Student: The target is a putative 3-methyladenine DNA glycosylase, and the binder is an 85-residue minibinder.

Target sequence: MNNEILPRNFYERPTLVVAGELLGKILKFSNFSGVITEVEAYIGMDDPACHAARGYTDRTSVMFGIPGFSYVYFIYGMYYCLNIVTETEGFPAAVLIRGLKLIEPLKANLSGPGILCKRLNITREHNKLDLTISHEFCVYESHINLDYVCTPRIGISKGKEKFWRFKIF

Starting binder sequence: MTVDDVIVKILMLVQRIENEGPNVKKESIEELERLLKILKEKAEEMVKNGKSIREVLKVVDSIFSPRKKLKKYIEKVKEEIKKDQ

Folding the sequences together gives this model.
Amino acid sequence: MNNEILPRNFYERPTLVVAGELLGKILKFSNFSGVITEVEAYIGMDDPACHAARGYTDRTSVMFGIPGFSYVYFIYGMYYCLNIVTETEGFPAAVLIRGLKLIEPLKANLSGPGILCKRLNITREHNKLDLTISHEFCVYESHINLDYVCTPRIGISKGKEKFWRFKIF
Amino acid sequence: MTVDDVIVKILMLVQRIENEGPNVKKESIEELERLLKILKEKAEEMVKNGKSIREVLKVVDSIFSPRKKLKKYIEKVKEEIKKDQ
Repeated sequence: MNNEILPRNFYERPTLVVAGELLGKILKFSNFSGVITEVEAYIGMDDPACHAARGYTDRTSVMFGIPGFSYVYFIYGMYYCLNIVTETEGFPAAVLIRGLKLIEPLKANLSGPGILCKRLNITREHNKLDLTISHEFCVYESHINLDYVCTPRIGISKGKEKFWRFKIF
Repeated sequence: MTVDDVIVKILMLVQRIENEGPNVKKESIEELERLLKILKEKAEEMVKNGKSIREVLKVVDSIFSPRKKLKKYIEKVKEEIKKDQ
């Protein structure tokens, strides 16, 4: 396993490509590291499930920004969700991290965006951070090649016809 | 099947071909050619309806640029689309 941080140009690509290629990569946060096992893509203002579909707001502004930045939000008083911004500045898109197979500090399968954020202690403090510059919060390149499936996204009311959820099987 | 669905299937397939290594299966290449034919048809439909295919081509280029052995298949499709414009 090499500790090569994925560069900004990895994220500055179409979101579906980034989502599919993030599977098998290593999410690093503080003393935690784990294999990304499930993601969802949210693409543009025309995607009704994307937060940006409601327009440019203080909350969604990061989605329109520089790719490779975190977008962390708290939903319905319940839990945090970690996203990574994709595509060129000005186009709102991101990949939601939904699953993680922890390697460090202890092996665990984390299934669910809230569950993984709670376990790693990812909160609003970790919103709008550059994932391409620090070994404390980043995604590492990995040669873990796994088969995966594509399904409709979970927990959305519109856009269910999009198979933009990617999960290692 | 939407153009996005085709794109995702192509991405999944090229990643599988990558995992097969130097002994890529004939069946995998045949399926890639089939999916690219469908992509071409979707792109032609978009052009007929006055829609830009720039973003579709950008996505496809992103998929194939790191996979040099497979680039010839997408360049063929791109040439065929240009012929119809």

What is the site on the target like?

Tutor: It combines helical residues L16, V17, G20 and E21, strand residues C150 and F166, and loop residues R13, P14, N145 to Y148 and W164, so it offers both nonpolar surface and charges. Every structure and binding effect discussed here is computed rather than measured.

Student: If the starting binder acquires N to R at position 19, which way would binding move?

Tutor: Upward, the predictions say. The starting design has no reliable placement on the target, so N19 has no contacts to compare. In this candidate, R19 on helix 1 lies against target N145 and D147, hydrogen bonding to the first and forming a salt bridge with the second. A long, positive side chain plausibly suits this polar, acidic loop. This becomes the best design so far.

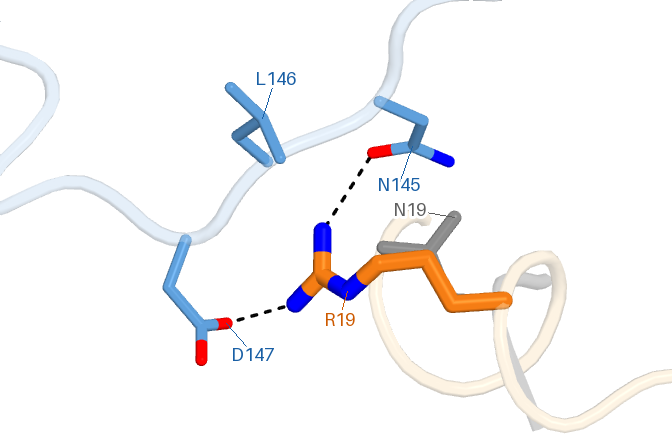
N to R at binder position 19, with the old side chain gray, the new one orange, and target N145, L146 and D147 blue. Each close-up shows one of several predicted models, with close polar atoms joined by dashes; a bond that most other predictions lack is treated as absent in the text.

Student: Does M to W at position 12 weaken or strengthen the predicted grip?

Tutor: It weakens it greatly. Binder M12, on helix 1, rests against target Y148 and C150, whereas the tryptophan candidate cannot be placed with confidence. A rigid double ring may not fit where flexible methionine does, and M12 stays.

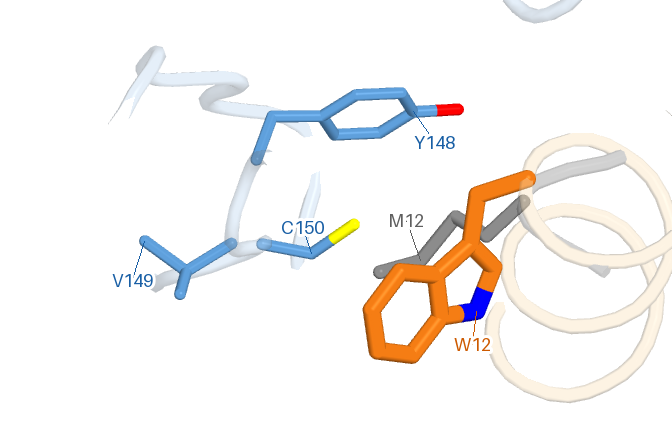
M to W at binder position 12, with target Y148, V149 and C150.

Student: Would V to Y at position 8 count as an affinity-maturing mutation?

Tutor: No, predicted affinity erodes sharply. Binder V8, also on helix 1, nestles among target L16, C150 and F166. With tyrosine, no convincing complex emerges, which suggests that this nonpolar patch lacks room for a large ring with a polar tip. Valine is kept.

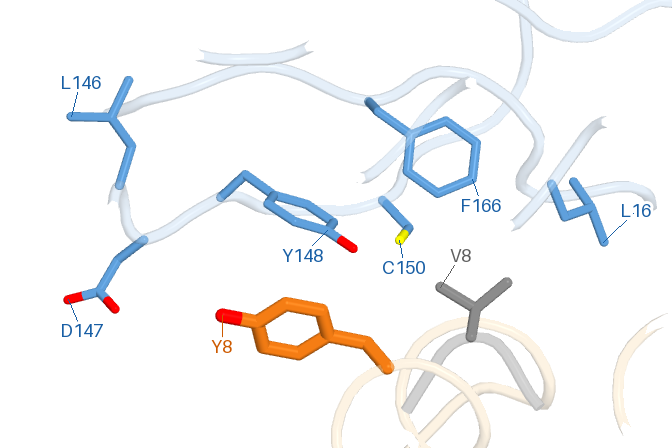
V to Y at binder position 8, with target residues including L16, Y148, C150 and F166.

Student: Suppose the best design so far acquires E to K at position 55. Where does binding go?

Tutor: Far upward, as modelled. Binder E55, on helix 3, has no consistent partner, while K55 leans on target F91. Elsewhere, binder L11 gains contact with target G20, and binder M12 loses target C150. Lysine's hydrocarbon stem can cover an aromatic ring, and its charge may suit nearby target E87 better, though no salt bridge appears. The mutation is carried forward.

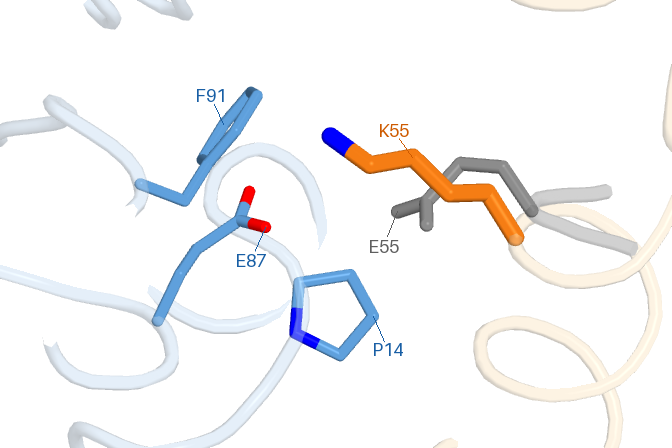
E to K at binder position 55, with target P14, E87 and F91.

Student: Can you tell me whether K to Y at position 58 loosens or tightens the hold?

Tutor: It is predicted to loosen it. Binder K58, on helix 3, only grazes target E12, P14 and T88. Tyrosine settles against P14, as does binder S62, but S62 loses its hydrogen bond to target R13, and binder L11 leaves target G20. The local packing may come at the expense of the wider fit, so K58 remains.

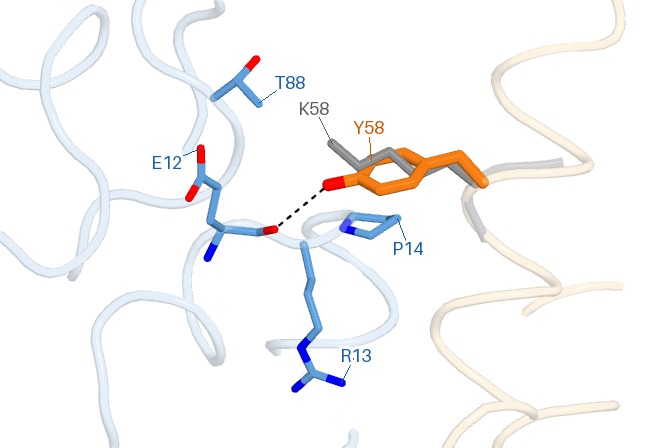
K to Y at binder position 58, with target E12, R13, P14 and T88.

Student: Would L to F at position 11 mature affinity?

Tutor: No, computed affinity falls steeply. Binder L11, on helix 1, sits against target V17 and G20, and with phenylalanine the binder's placement becomes uncertain. Glycine lets a neighbouring helix come close, so a bigger residue probably crowds that approach. Leucine stays.

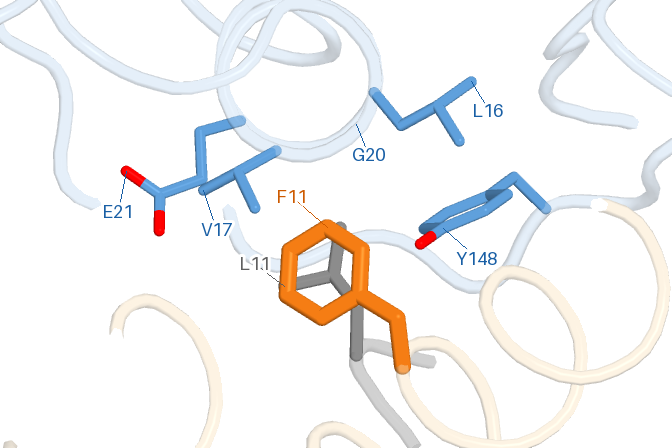
L to F at binder position 11, with target L16, V17, G20, E21 and Y148.

Student: With D to R at position 4, which direction would binding take?

Tutor: A long way down, by prediction. Binder D4, early in helix 1, touches target L16, while the arginine candidate has no dependable bound arrangement. Length and charge change together, and that contact does not reveal which matters. D4 is retained.

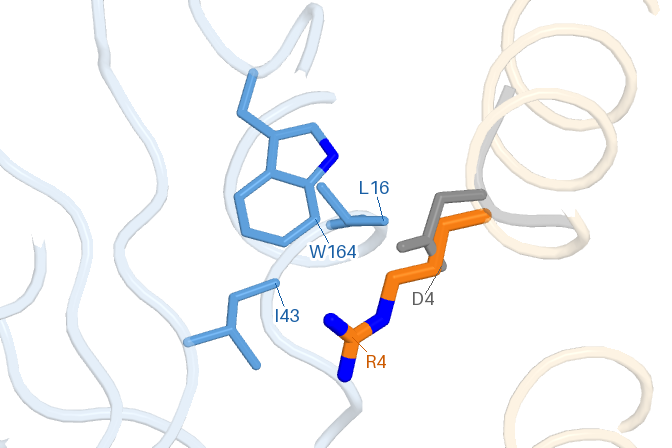
D to R at binder position 4, with target L16, I43 and W164.

Student: Does R to V at position 67 weaken or strengthen the grip?

Tutor: The modelled grip is much weaker. From a binder loop, R67 forms a salt bridge with target E21. Valine has neither the charge nor the reach for that, and the candidate finds no clear seat on the target. The charge pair therefore looks important, although valine could also distort the loop. R67 stays.

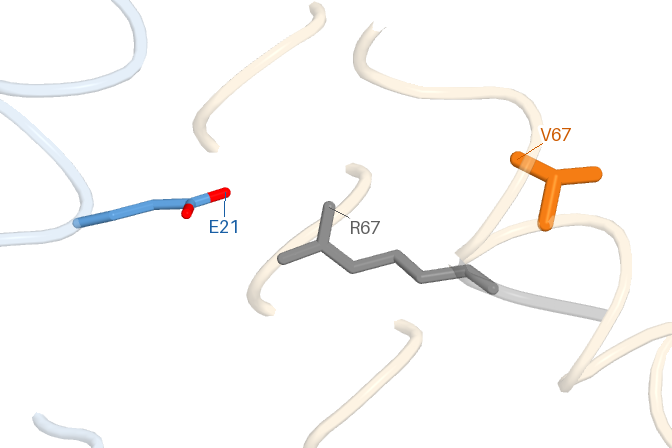
R to V at binder position 67, with the candidate laid onto the earlier design's pose beside target E21.

Student: Is D to L at position 84 an affinity-maturing mutation?

Tutor: Yes, predicted affinity improves. Neither aspartate nor leucine at this spot near the end of helix 4 keeps in touch with the target, so contacts do not explain the gain. L84 joins R19 and K55 in the best design so far.

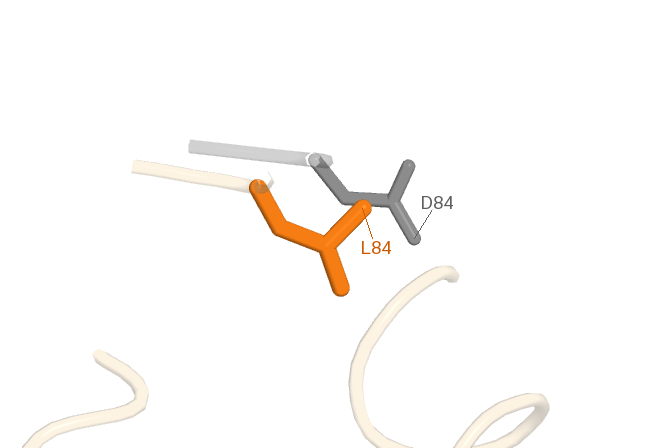
D to L at binder position 84, with no target residue close enough to be drawn.

Student: If that design takes on M to I at position 12, how would binding move?

Tutor: Sharply downward, in the predictions. Both side chains meet target Y148. With isoleucine, binder V8 picks up target C150, while binder L11 loses target G20. Isoleucine branches next to the backbone and may shift how helix 1 sits. Together with tryptophan, this suggests a need for methionine's slender, flexible shape, so M12 is kept.

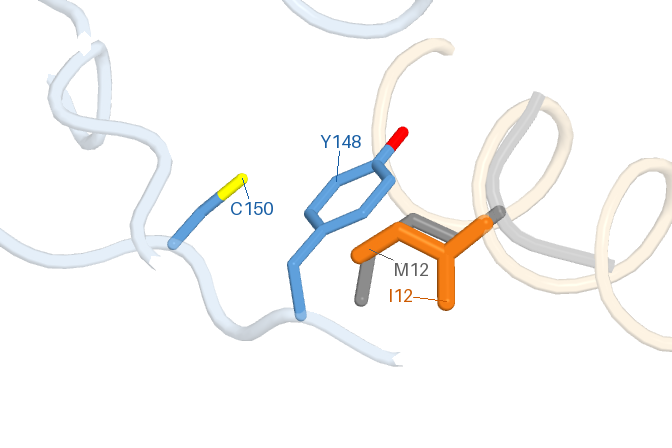
M to I at binder position 12, with target Y148 and C150.

Student: Would S to W at position 62 make the hold weaker or stronger?

Tutor: Far weaker, as computed. Binder S62, on helix 3, hydrogen bonds to target R13 and fits against both R13 and V17. The tryptophan candidate has no trustworthy placement, probably because the ring is too large for that gap. Serine remains.

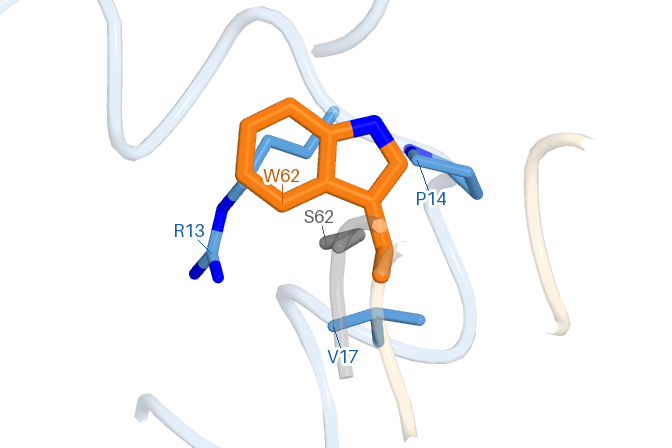
S to W at binder position 62, with target R13, P14 and V17.

Student: Would S to A at position 62 be considered affinity-maturing?

Tutor: No, predicted affinity stays about flat. Alanine keeps the packing against target R13 and V17 but gives up the hydrogen bond. Small size therefore seems to matter more here than the hydroxyl. With no clear gain, the best design so far keeps S62.

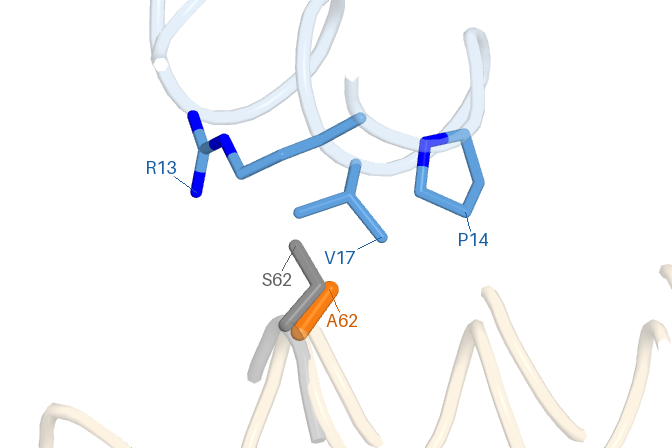
S to A at binder position 62, with target R13, P14 and V17.

Student: Imagine the binder acquires I to G at position 74. Which way does binding go?

Tutor: It is predicted to rise. This helix 4 position has no lasting contact with the target before or after. Glycine usually destabilizes helices, and the contacts offer no reason for the improvement, so it makes a poor general rule. G74 is carried forward.

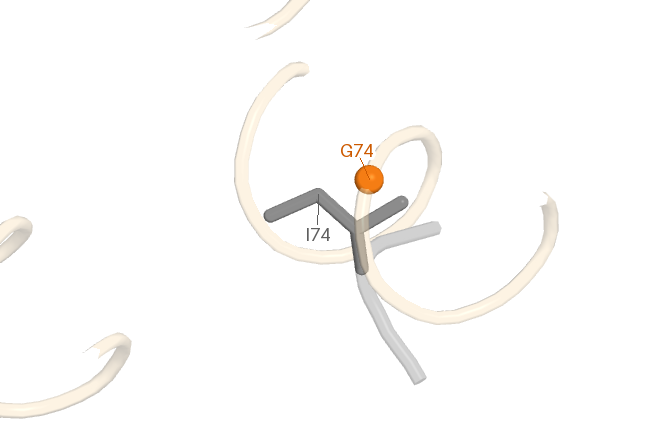
I to G at binder position 74, with no target residue near enough to show.

Student: Does K to R at position 58 weaken or strengthen the grip?

Tutor: Neither, the expected grip is essentially unchanged. In the best design so far, binder K58 rests on target P14. Arginine keeps that contact and adds a hydrogen bond to the backbone of target E12 and a salt bridge with target E87. The cost of shedding water and fixing a flexible side chain may cancel those additions. K58 stays.

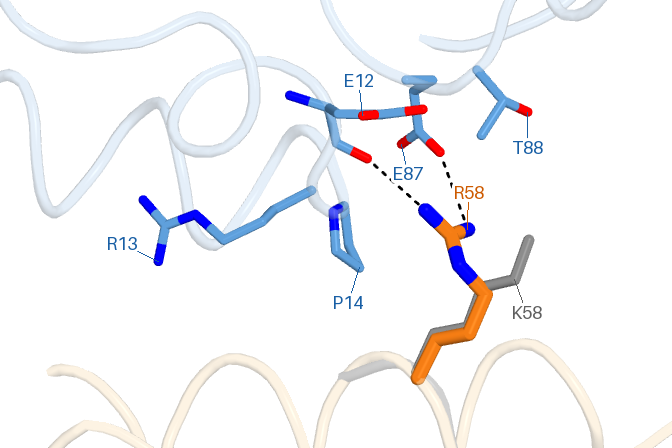
K to R at binder position 58, with target E12, R13, P14, E87 and T88.

Student: Would R to K at position 19 mature affinity?

Tutor: No, it erodes predicted affinity. Lysine preserves the salt bridge with target D147 and the packing against target N145, but loses the hydrogen bond to N145 and the packing against D147. Charge seems to be only part of the benefit, since arginine's broad tip engages both residues more fully. R19 is kept.

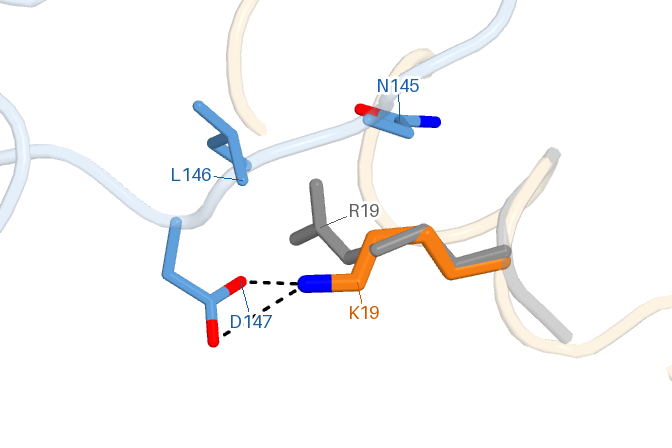
R to K at binder position 19, with target N145, L146 and D147.

Student: Which design comes out best overall?

Tutor: The one combining N to R at position 19, E to K at position 55, I to G at position 74 and D to L at position 84. Its predicted binding is far better than the starting design's, and its interface is modelled with confidence.

Its sequence: MTVDDVIVKILMLVQRIEREGPNVKKESIEELERLLKILKEKAEEMVKNGKSIRKVLKVVDSIFSPRKKLKKYGEKVKEEIKKLQ

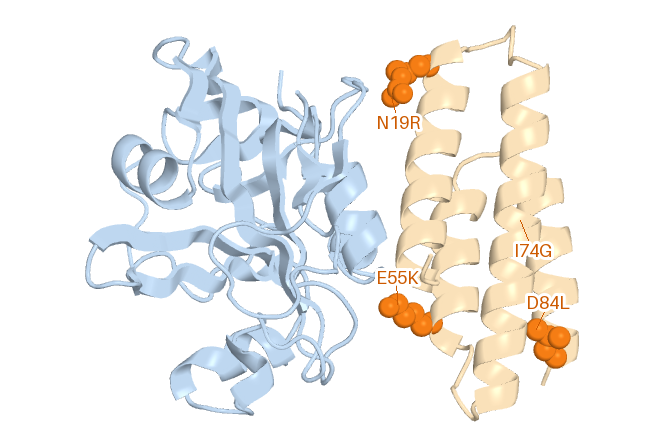
The whole final complex, with the target pale blue, the binder pale orange, and side chains that differ from the start as orange spheres.

Student: So what does this target want from a binder?

Tutor: The predictions favor a closely fitted nonpolar core with polar anchors around it. On binder helix 1, that means D4 against target L16 and W164, compact V8 against target L16 and F166, L11 against target V17 and G20, and flexible M12 against target Y148. Binder Q15 hydrogen bonds to target Y148 and the backbone of G20, and through its own backbone to target N145, though no candidate tests it.

On helix 3, binder K58 and V59 cover target P14, and binder I63 meets target V17, with V59 and I63 also untested. Lysine or arginine serves at position 58, while position 62 calls for a small residue, serine or alanine, beside target R13 and V17. The favored anchors are arginines, binder R19 for target N145 and D147, and binder R67 for target E21. Binder K55, G74 and L84 are favored too, although none has a steady target contact in the final complex.

The predictions argue against aromatic bulk at binder positions 8, 11, 12, 58 and 62, isoleucine at 12, arginine at 4, and giving up either anchoring arginine.